Side-chain swaps in a minibinder against a cupin type-1 domain-containing protein

The target was a cupin type-1 domain-containing protein, possibly a single domain of it.

Target sequence: MVAEKRFVSPDDVETIQLDWGTIKWMNTPSVTGAAEFSAGVVVLEPGKGHERHTHPDSEEILYFLSGEGEQTIADEKRTVGAGEMVHIPSGVEHSTINTSWEPLRFLAAYGPPGPEAEIREDEDATVFPPGEFPED

Starting minibinder: DEEKRRALRRLARLMEYFAEIFGVNAPEAAERVLEAFRRYIESGSEEDREETMRRIEELAERLPERGKRAFAVVAEWVVRRALRVLQ

This is the structural model for those sequences.
């Protein structure tokens, strides 16, 4: 049912696969009826990362769950890991690179929703339905 | 230019996705949103943007309250992104 979930597990939502890892958007307008912010879990493979980009209409936070990486925000650069959070103002260039041998896992949230949908339509994205695992 | 064209096509696919999901029980209203948005990204005109916003509101009115706000947020975001690309 569209926009009705309150409890969301990974099997309830699709997986977006990109060259650098995967995303599951779990709080969104279409999944939960979210209107103020969206959120999901991102996994970056070792040595991979999301290139510098911007979200002109939404601010973003990242909260790191496990692993270690390098975060850039505008001209600032810092090592990030579990328990740390970053705030990315709208329109500010940023990137996240996994600099370790383990997956880098983090929550990403956008306020307001929107960018999570744009990523889904990226030319390099492959979308796998709920309950299906990404292909090799 | 080609990059601008690709961005607008992605936004059209996003509008189609949202209008179909939220408009599953109101397919005529969903189609009117899509037709208006397609005209808007071709013309770039304020008139077509305003028409698209009207059609979005019409579909939203057909939804339960929670779905109404959710659809409005994503559909308006698509229109705002399109405006940014067209400018």
């Amino acid at each position: 049912m569209v926009a009705e979930k309150r409890f969301v597990s990974p099997d309830d939502v699709e997986t977006i696969q990109l060259d650098w890892g995967t995303i599951k958007w779990m709080n969104t307008p279409s999944v939960t009826g979210a209107a103020e912010f969206s959120a999901g879990v991102v996994v970056l493979e070792p040595g991979k990362g999301h290139e510098r980009h911007t979200h002109p209409d939404s601010e973003e936070i990242l909260y790191f769950l496990s692993g270690e990486g390098e975060q850039t925000i505008a001209d600032e650069k810092r090592t990030v890991g579990a328990g740390e959070m970053v705030h990315i103002p709208s329109g500010v260039e940023h990137s996240t690179i996994n600099t370790s041998w383990e997956p880098l896992r983090f929550l990403a949230a956008y306020g307001p929703p929107g960018p999570e949908a744009e990523i889904r339509e990226d030319e390099d994205a492959t979308v796998f339905p709920p309950g299906e695992f990404p292909e090799d | 230019d080609e990059e601008k064209r690709r961005a607008l096509r992605r936004l059209a696919r996003l509008m189609e996705y949202f209008a179909e999901i939220f408009g599953v029980n109101a397919p005529e209203a969903a189609e009117r949103v899509l037709e208006a948005f397609r005209r808007y990204i071709e013309s770039g005109s304020e008139e077509d943007r305003e028409e698209t916003m009207r059609r979005i509101e019409e579909l939203a009115e057909r939804l339960p309250e929670r779905g109404k706000r959710a659809f409005a947020v994503v559909a308006e975001w698509v229109v705002r992104r399109a405006l940014r690309v067209l400018q």

Nothing was tested at the bench, so all structures and binding outcomes here are computed predictions.

Design 1. Two swaps went into helix 1 of the starting binder: tyrosine in place of Arg13 and threonine in place of Tyr17. Arg13 had formed a salt bridge with the target's Glu121, and Tyr17 had rested against the target's Arg120. The design was predicted to bind much more weakly than the start, which remained the current lead. It could not be placed reliably on the target. Losing a charge pair and a broad ring could both have hurt, but their shares could not be separated.

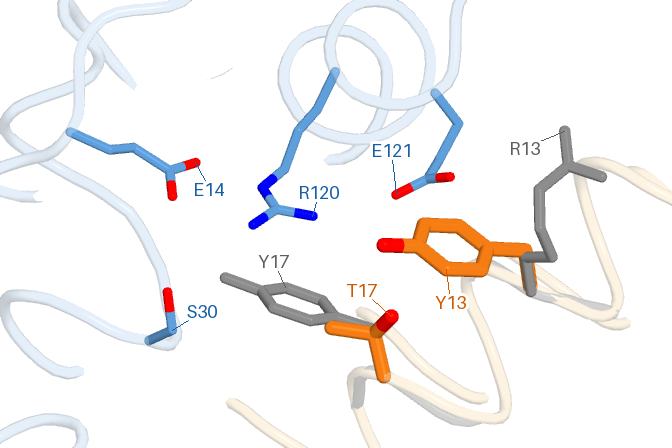
Tyrosine in place of Arg13 and threonine in place of Tyr17, overlaid on the earlier pose near target Arg120 and Glu121, with old side chains gray, new ones orange and target residues blue. The close-ups each come from a single predicted structure, whose polar contacts are dashed; the discussion ignores those that don't recur across predictions.

Design 2. The binder received valine in place of Leu14, a helix 1 residue that had lain against Ala117 and Glu121 on a target helix. Predicted binding was much weaker, and the swap was dropped. No dependable binding mode emerged. Valine is shorter than leucine and branches nearer the backbone, but there were no contacts to show why that mattered in this sequence.

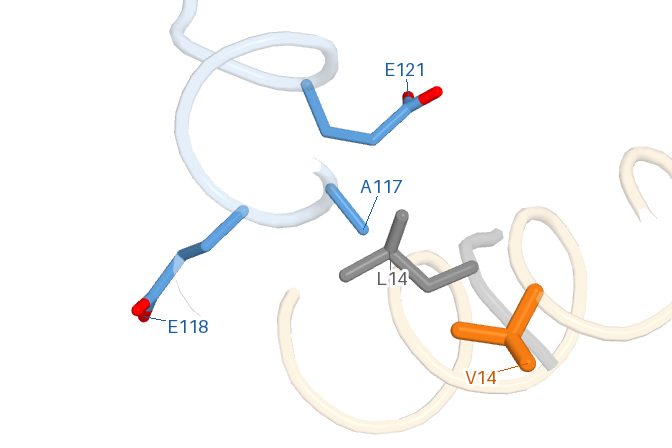
Valine in place of Leu14, overlaid on the earlier pose beside target Ala117, Glu118 and Glu121.

Design 3. Phenylalanine in place of Tyr17 removed just the hydroxyl from the binder ring that had met the target's Arg120. This design was predicted to bind far more weakly than the current lead. Its position on the target was uncertain. An aromatic ring alone was apparently not enough, which suggested a role for the hydroxyl, although no hydrogen bond from it had been identified.

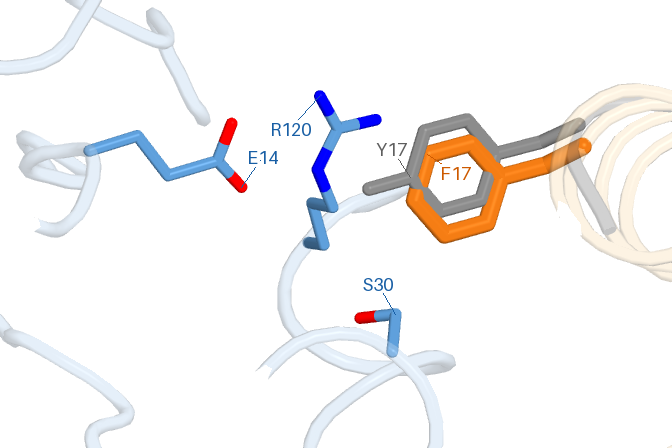
Phenylalanine in place of Tyr17, with target Glu14, Ser30 and Arg120.

Design 4. Binder helix 1 took tyrosine in place of Phe18 and glycine in place of Phe22. Phe18 had touched the target's Ala117, while Phe22 had touched its Val2 and Ser30. The pair was predicted to bind much more weakly and was discarded. The model found no convincing complex. Glycine removes a large hydrophobic group and tends to loosen helices, and tyrosine adds a polar group to a nonpolar contact, so either could have been responsible.

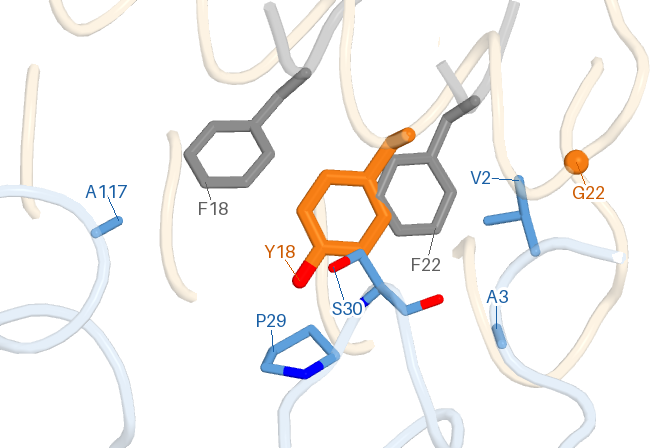
Tyrosine in place of Phe18 and glycine in place of Phe22, overlaid on the earlier pose near target Val2, Pro29, Ser30 and Ala117.

Design 5. Near the end of binder helix 4, alanine went in place of Arg84. The arginine had leaned on Pro56 in a target loop and made a salt bridge with the neighboring Asp57. The binder was predicted to hold more weakly, so the start stayed the current lead. No trustworthy pose was obtained. Alanine has neither the reach nor the charge of arginine, and this end of the helix probably lost an anchor.

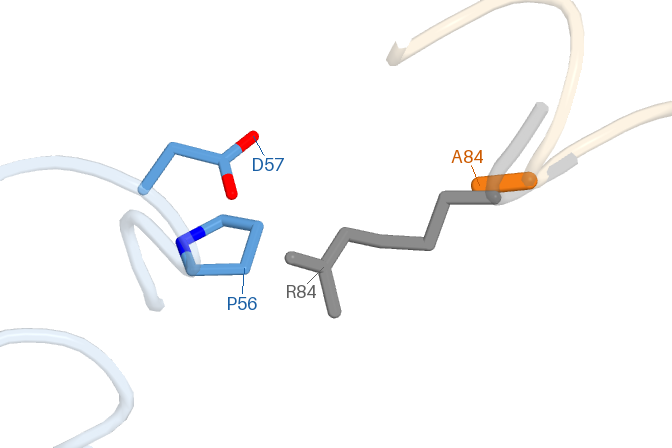
Alanine in place of Arg84, with target Pro56 and Asp57.

Design 6. Glutamate in place of Tyr17 put a negative charge where the binder's ring had rested on the target's Arg120. The prediction was for much weaker binding, and tyrosine was kept. The docking was too uncertain to show whether glutamate paired with the arginine. Taken with the phenylalanine result, this suggested that the site suited a ring and a polar tip together.

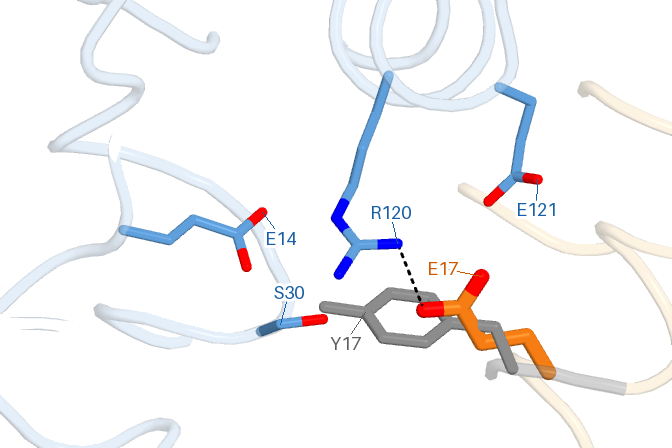
Glutamate in place of Tyr17, with target Glu14, Ser30, Arg120 and Glu121.

Design 7. The swap was isoleucine in place of Val74, a binder helix 4 residue in contact with the target's Pro29. This design was predicted to bind much more tightly and became the current lead. Ile74 still met Pro29, and the binder's Phe22 now reached that proline too. The binder's Arg66 gained a hydrogen bond to the backbone of target Glu4 and a contact with target Gly33. Isoleucine keeps valine's branching and adds a carbon, which probably filled the space by the proline better and seated both helices more firmly.

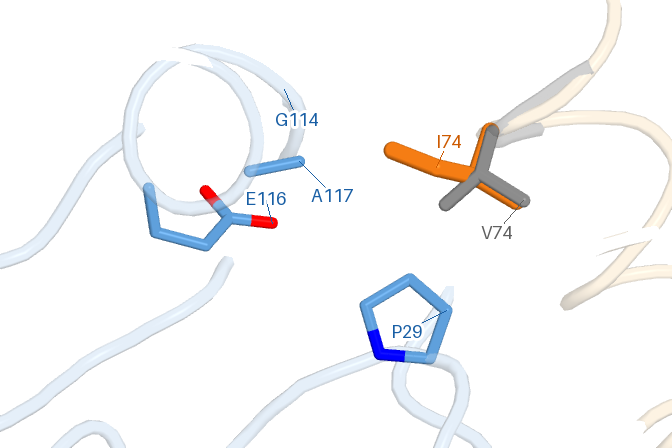
Isoleucine in place of Val74, with target Pro29, Gly114, Glu116 and Ala117.

Design 8. The current lead, now carrying Ile74, was given tyrosine in place of Arg69. This helix 4 arginine had lain along the target's Ala35 and formed a salt bridge with its Glu36. Binding was predicted to be far weaker, and the swap was not kept. Tyr69 only grazed Ala35, and the salt bridge was gone. The binder's Arg66 gained a hydrogen bond to the backbone of target Thr32 but left Gly33. A stiff, neutral ring seemed a poor substitute for a flexible cation beside this acidic loop.

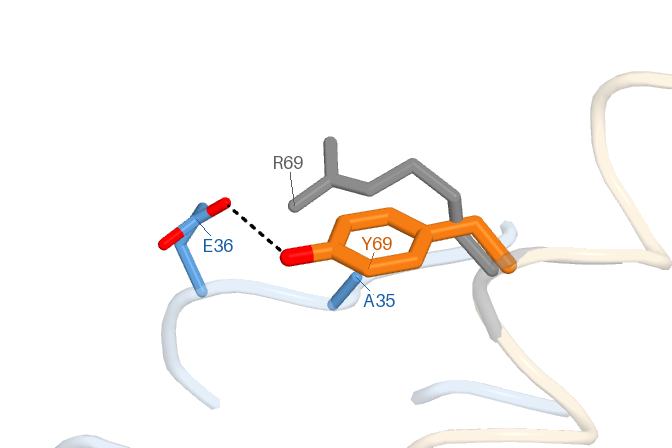
Tyrosine in place of Arg69, with target Ala35 and Glu36.

Design 9. Glutamine was tried in place of Ala70, whose methyl group on binder helix 4 had sat against the target's Pro29 and Gly33. The design was predicted to bind much more weakly than the current lead. It settled into no reliable arrangement with the target. Alanine and glycine allow a very close approach between chains, and a long polar side chain probably had no room there.

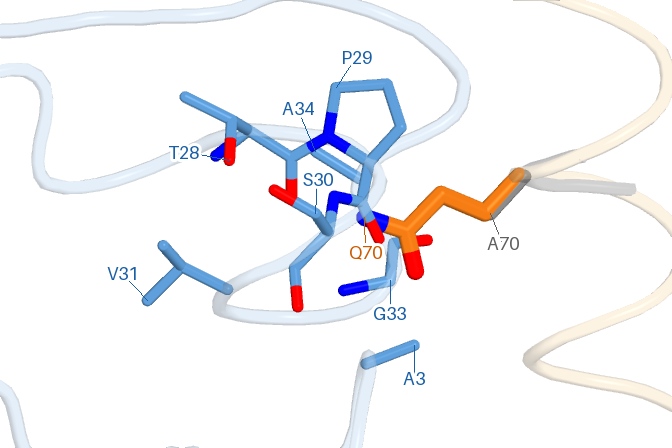
Glutamine in place of Ala70, overlaid on the earlier pose near target Pro29, Gly33 and Ala34.

Design 10. Tyrosine in place of Phe22 added a hydroxyl to the binder ring that had contacted the target's Val2, Pro29 and Ser30. Much weaker binding was predicted, and the current lead stood. The complex could not be modelled with confidence. The hydroxyl may have crowded this largely nonpolar patch or been buried without a hydrogen-bond partner.

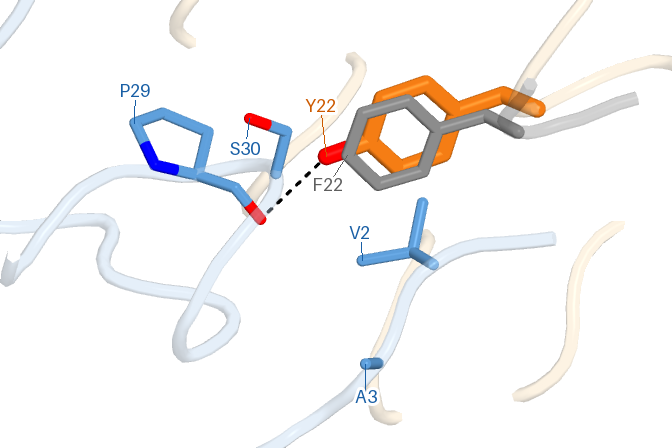
Tyrosine in place of Phe22, with target Val2, Ala3, Pro29 and Ser30.

Design 11. Histidine went in place of Ile74, the binder residue pressed against the target's Pro29. This variant was predicted to bind far more weakly, so isoleucine stayed. No well-defined pose came out. A flat, polar ring probably fitted badly in a space that had accepted valine and favored isoleucine, both branched hydrocarbons.

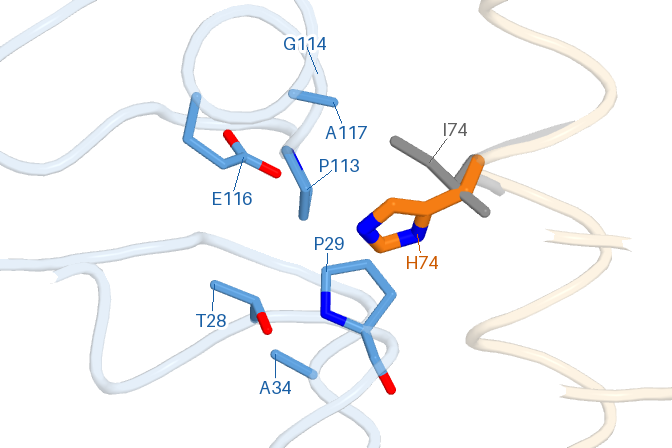
Histidine in place of Ile74, overlaid on the earlier pose near target Pro29, Pro113, Gly114 and Ala117.

Design 12. Valine in place of Leu14 was tried again, this time in the binder carrying Ile74. The leucine had still been touching the target's Ala117 and Glu121. The design was predicted to bind more tightly and took over as the current lead. Val14 kept those contacts, the binder's Leu11 reached target Glu118, and its Arg13 now lay against target Glu121 and hydrogen-bonded to that residue's backbone. Binder Arg66 lost its hold on target Glu4 and Gly33. The shorter side chain may have let helix 1 settle closer to the target helix. The contrast with design 2 suggested that this paid off only once Ile74 had steadied the interface.

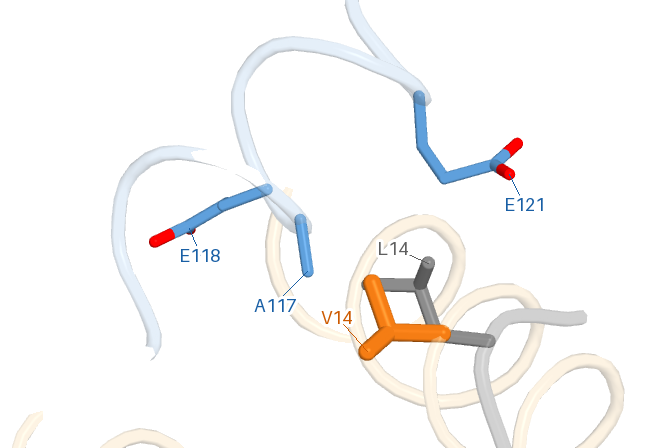
Valine in place of Leu14, with target Ala117, Glu118 and Glu121.

Design 13. The binder, now with Val14 and Ile74, received lysine in place of Arg10. The helix 1 arginine had made a salt bridge with the target's Glu118 and touched its Glu121. Predicted binding was essentially unchanged, and the current lead was retained. Lys10 touched both glutamates but formed its salt bridge with target Asp122, while the binder's Val73 lost contact with target Pro113. Trading one acidic partner for another apparently came out even.

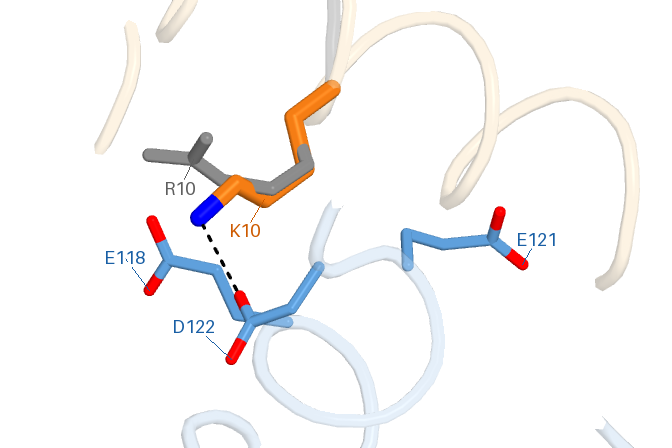
Lysine in place of Arg10, with target Glu118, Glu121 and Asp122.

Design 14. Asparagine went in place of Gly67, a binder helix 4 position with no consistent target contact. The design was predicted to bind about as tightly as the current lead and was not carried forward. Asn67 only brushed the target's Val2 and Ala3. There seemed to be room for a side chain at this edge, but little for asparagine to grip.

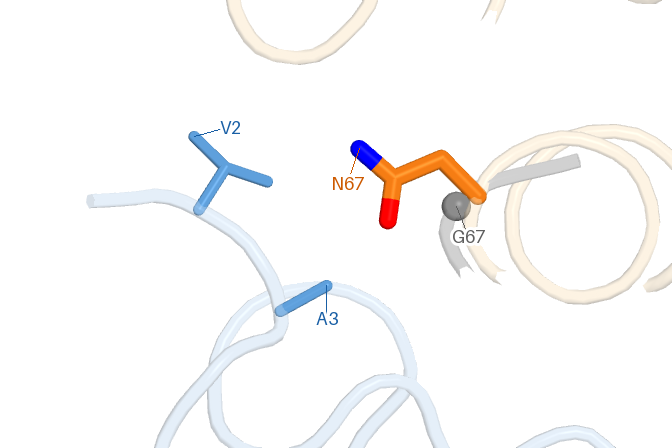
Asparagine in place of Gly67, with target Val2 and Ala3.

Design 15. Lysine in place of Arg10 was combined with tyrosine in place of Trp77. Arg10 had paired with the target's Glu118 and touched its Glu121. Trp77, on binder helix 4, had contacted target Asp57, Gly114, Pro115 and Glu118 and hydrogen-bonded to Ser58. Together the swaps were predicted to bind more tightly, and both entered the current lead. Lys10 stayed against Glu121 and again paired with target Asp122. Tyr77 covered the same residues as the tryptophan but moved its hydrogen bond to Glu118, and the binder's Arg81 now lay against that glutamate too. Since lysine alone had made little difference, the gain probably came from tyrosine, whose hydroxyl suits a carboxylate, though the two may have cooperated.

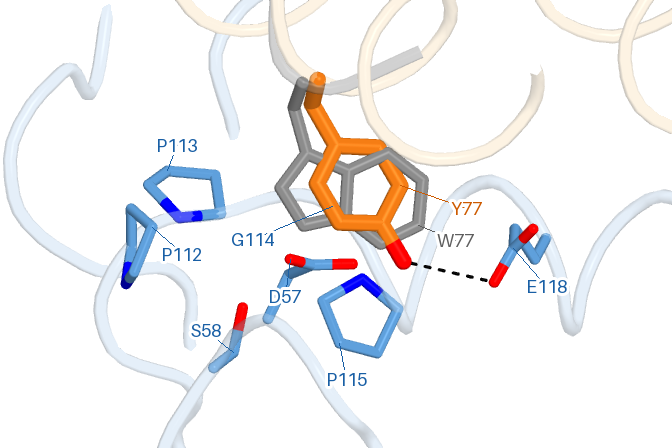
Tyrosine in place of Trp77, with target Asp57, Ser58, Gly114, Pro115 and Glu118.

Design 16. Early in binder helix 1, phenylalanine was put in place of Arg6, which had made only glancing contact with the target's Glu123. The design was predicted to bind much more weakly and was set aside. Phe6 found no lasting partner on the target, and the binder's Phe22 lost contact with target Val2. These small changes did not explain so large a drop, though removing a positive charge near an acidic stretch may have contributed.

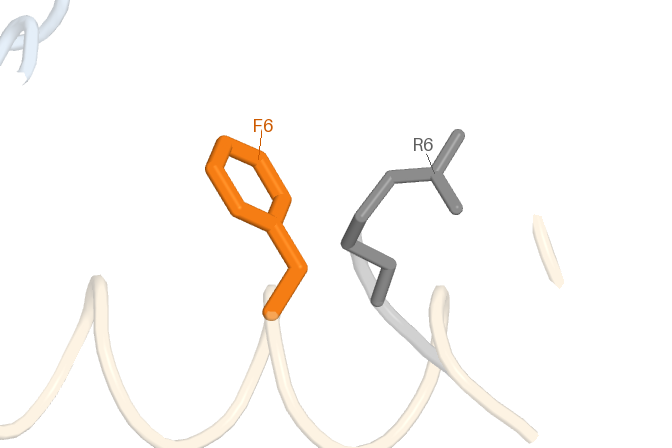
Phenylalanine in place of the binder's Arg6, with the old binder overlaid on the new pose and no target residue near enough to draw.

Design 17. The binder took arginine in place of Lys10 and alanine in place of Val14. Lys10 had touched the target's Glu121 and paired with its Asp122, and Val14 had sat against target Ala117 and Glu121. The combination was predicted to bind more weakly, leaving the current lead unchanged. Arg10 kept the Glu121 contact but made no salt bridge, Ala14 scarcely reached Ala117 or Glu121, and the binder's Phe22 lost contact with target Ala3. Thinner packing at position 14 and the missing charge pair were both plausible causes, and neither was isolated.

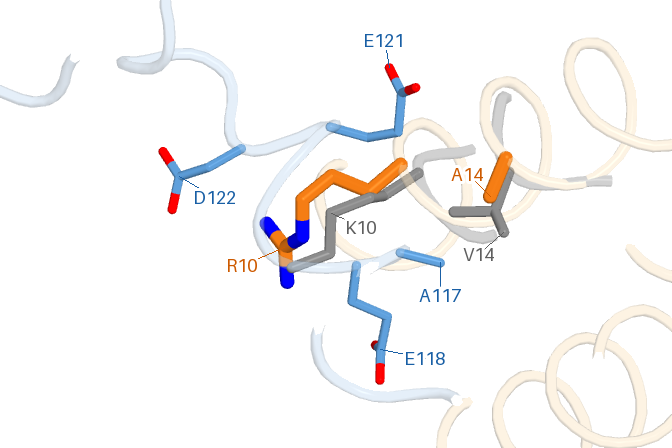
Arginine in place of Lys10 and alanine in place of Val14, with target Ala117, Glu118, Glu121 and Asp122.

The best design overall was design 15, which differed from the start by Lys10, Val14, Ile74 and Tyr77. It was predicted to bind much more tightly than the start, with a confidently modelled interface.

Final sequence: DEEKRRALRKLARVMEYFAEIFGVNAPEAAERVLEAFRRYIESGSEEDREETMRRIEELAERLPERGKRAFAVIAEYVVRRALRVLQ

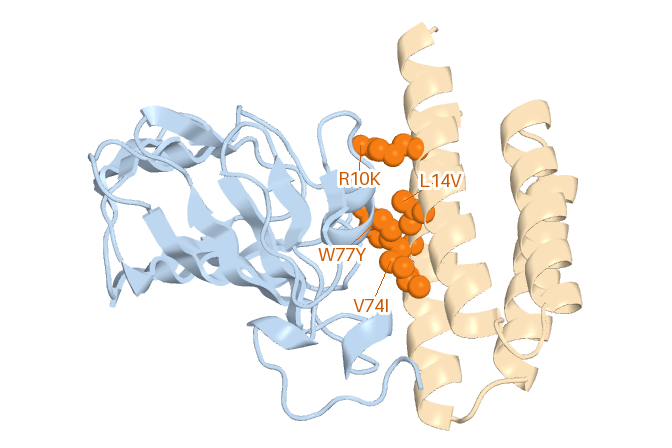
The final complex, with the target pale blue, the binder pale orange and the side chains that differ from the start as orange spheres.

The predictions favored a binder whose helices 1 and 4 fitted closely around the target's Pro29. That called for a small residue at binder position 70, a branched hydrocarbon at 74, with isoleucine ahead of valine, and phenylalanine at 22. Against the target helix bearing Ala117 to Glu121, they favored tyrosine at 17, tyrosine at 77 alongside Lys10, and valine at 14, the last only with Ile74 present. Phe18 also lay on this helix but was never changed alone.

Around this core, the predictions favored positive side chains facing the target's acids: Lys10 with Asp122, Arg13 with Glu121, Arg69 with Glu36, and Arg84 with Asp57. The binder's Arg80 and Arg81, neither of which was varied, paired with target Asp57 and Glu118. The changes to avoid were larger polar side chains at binder positions 22, 70 and 74, giving up either the ring or the hydroxyl of Tyr17, and replacing interface arginines with neutral residues, even one as peripheral as the binder's Arg6.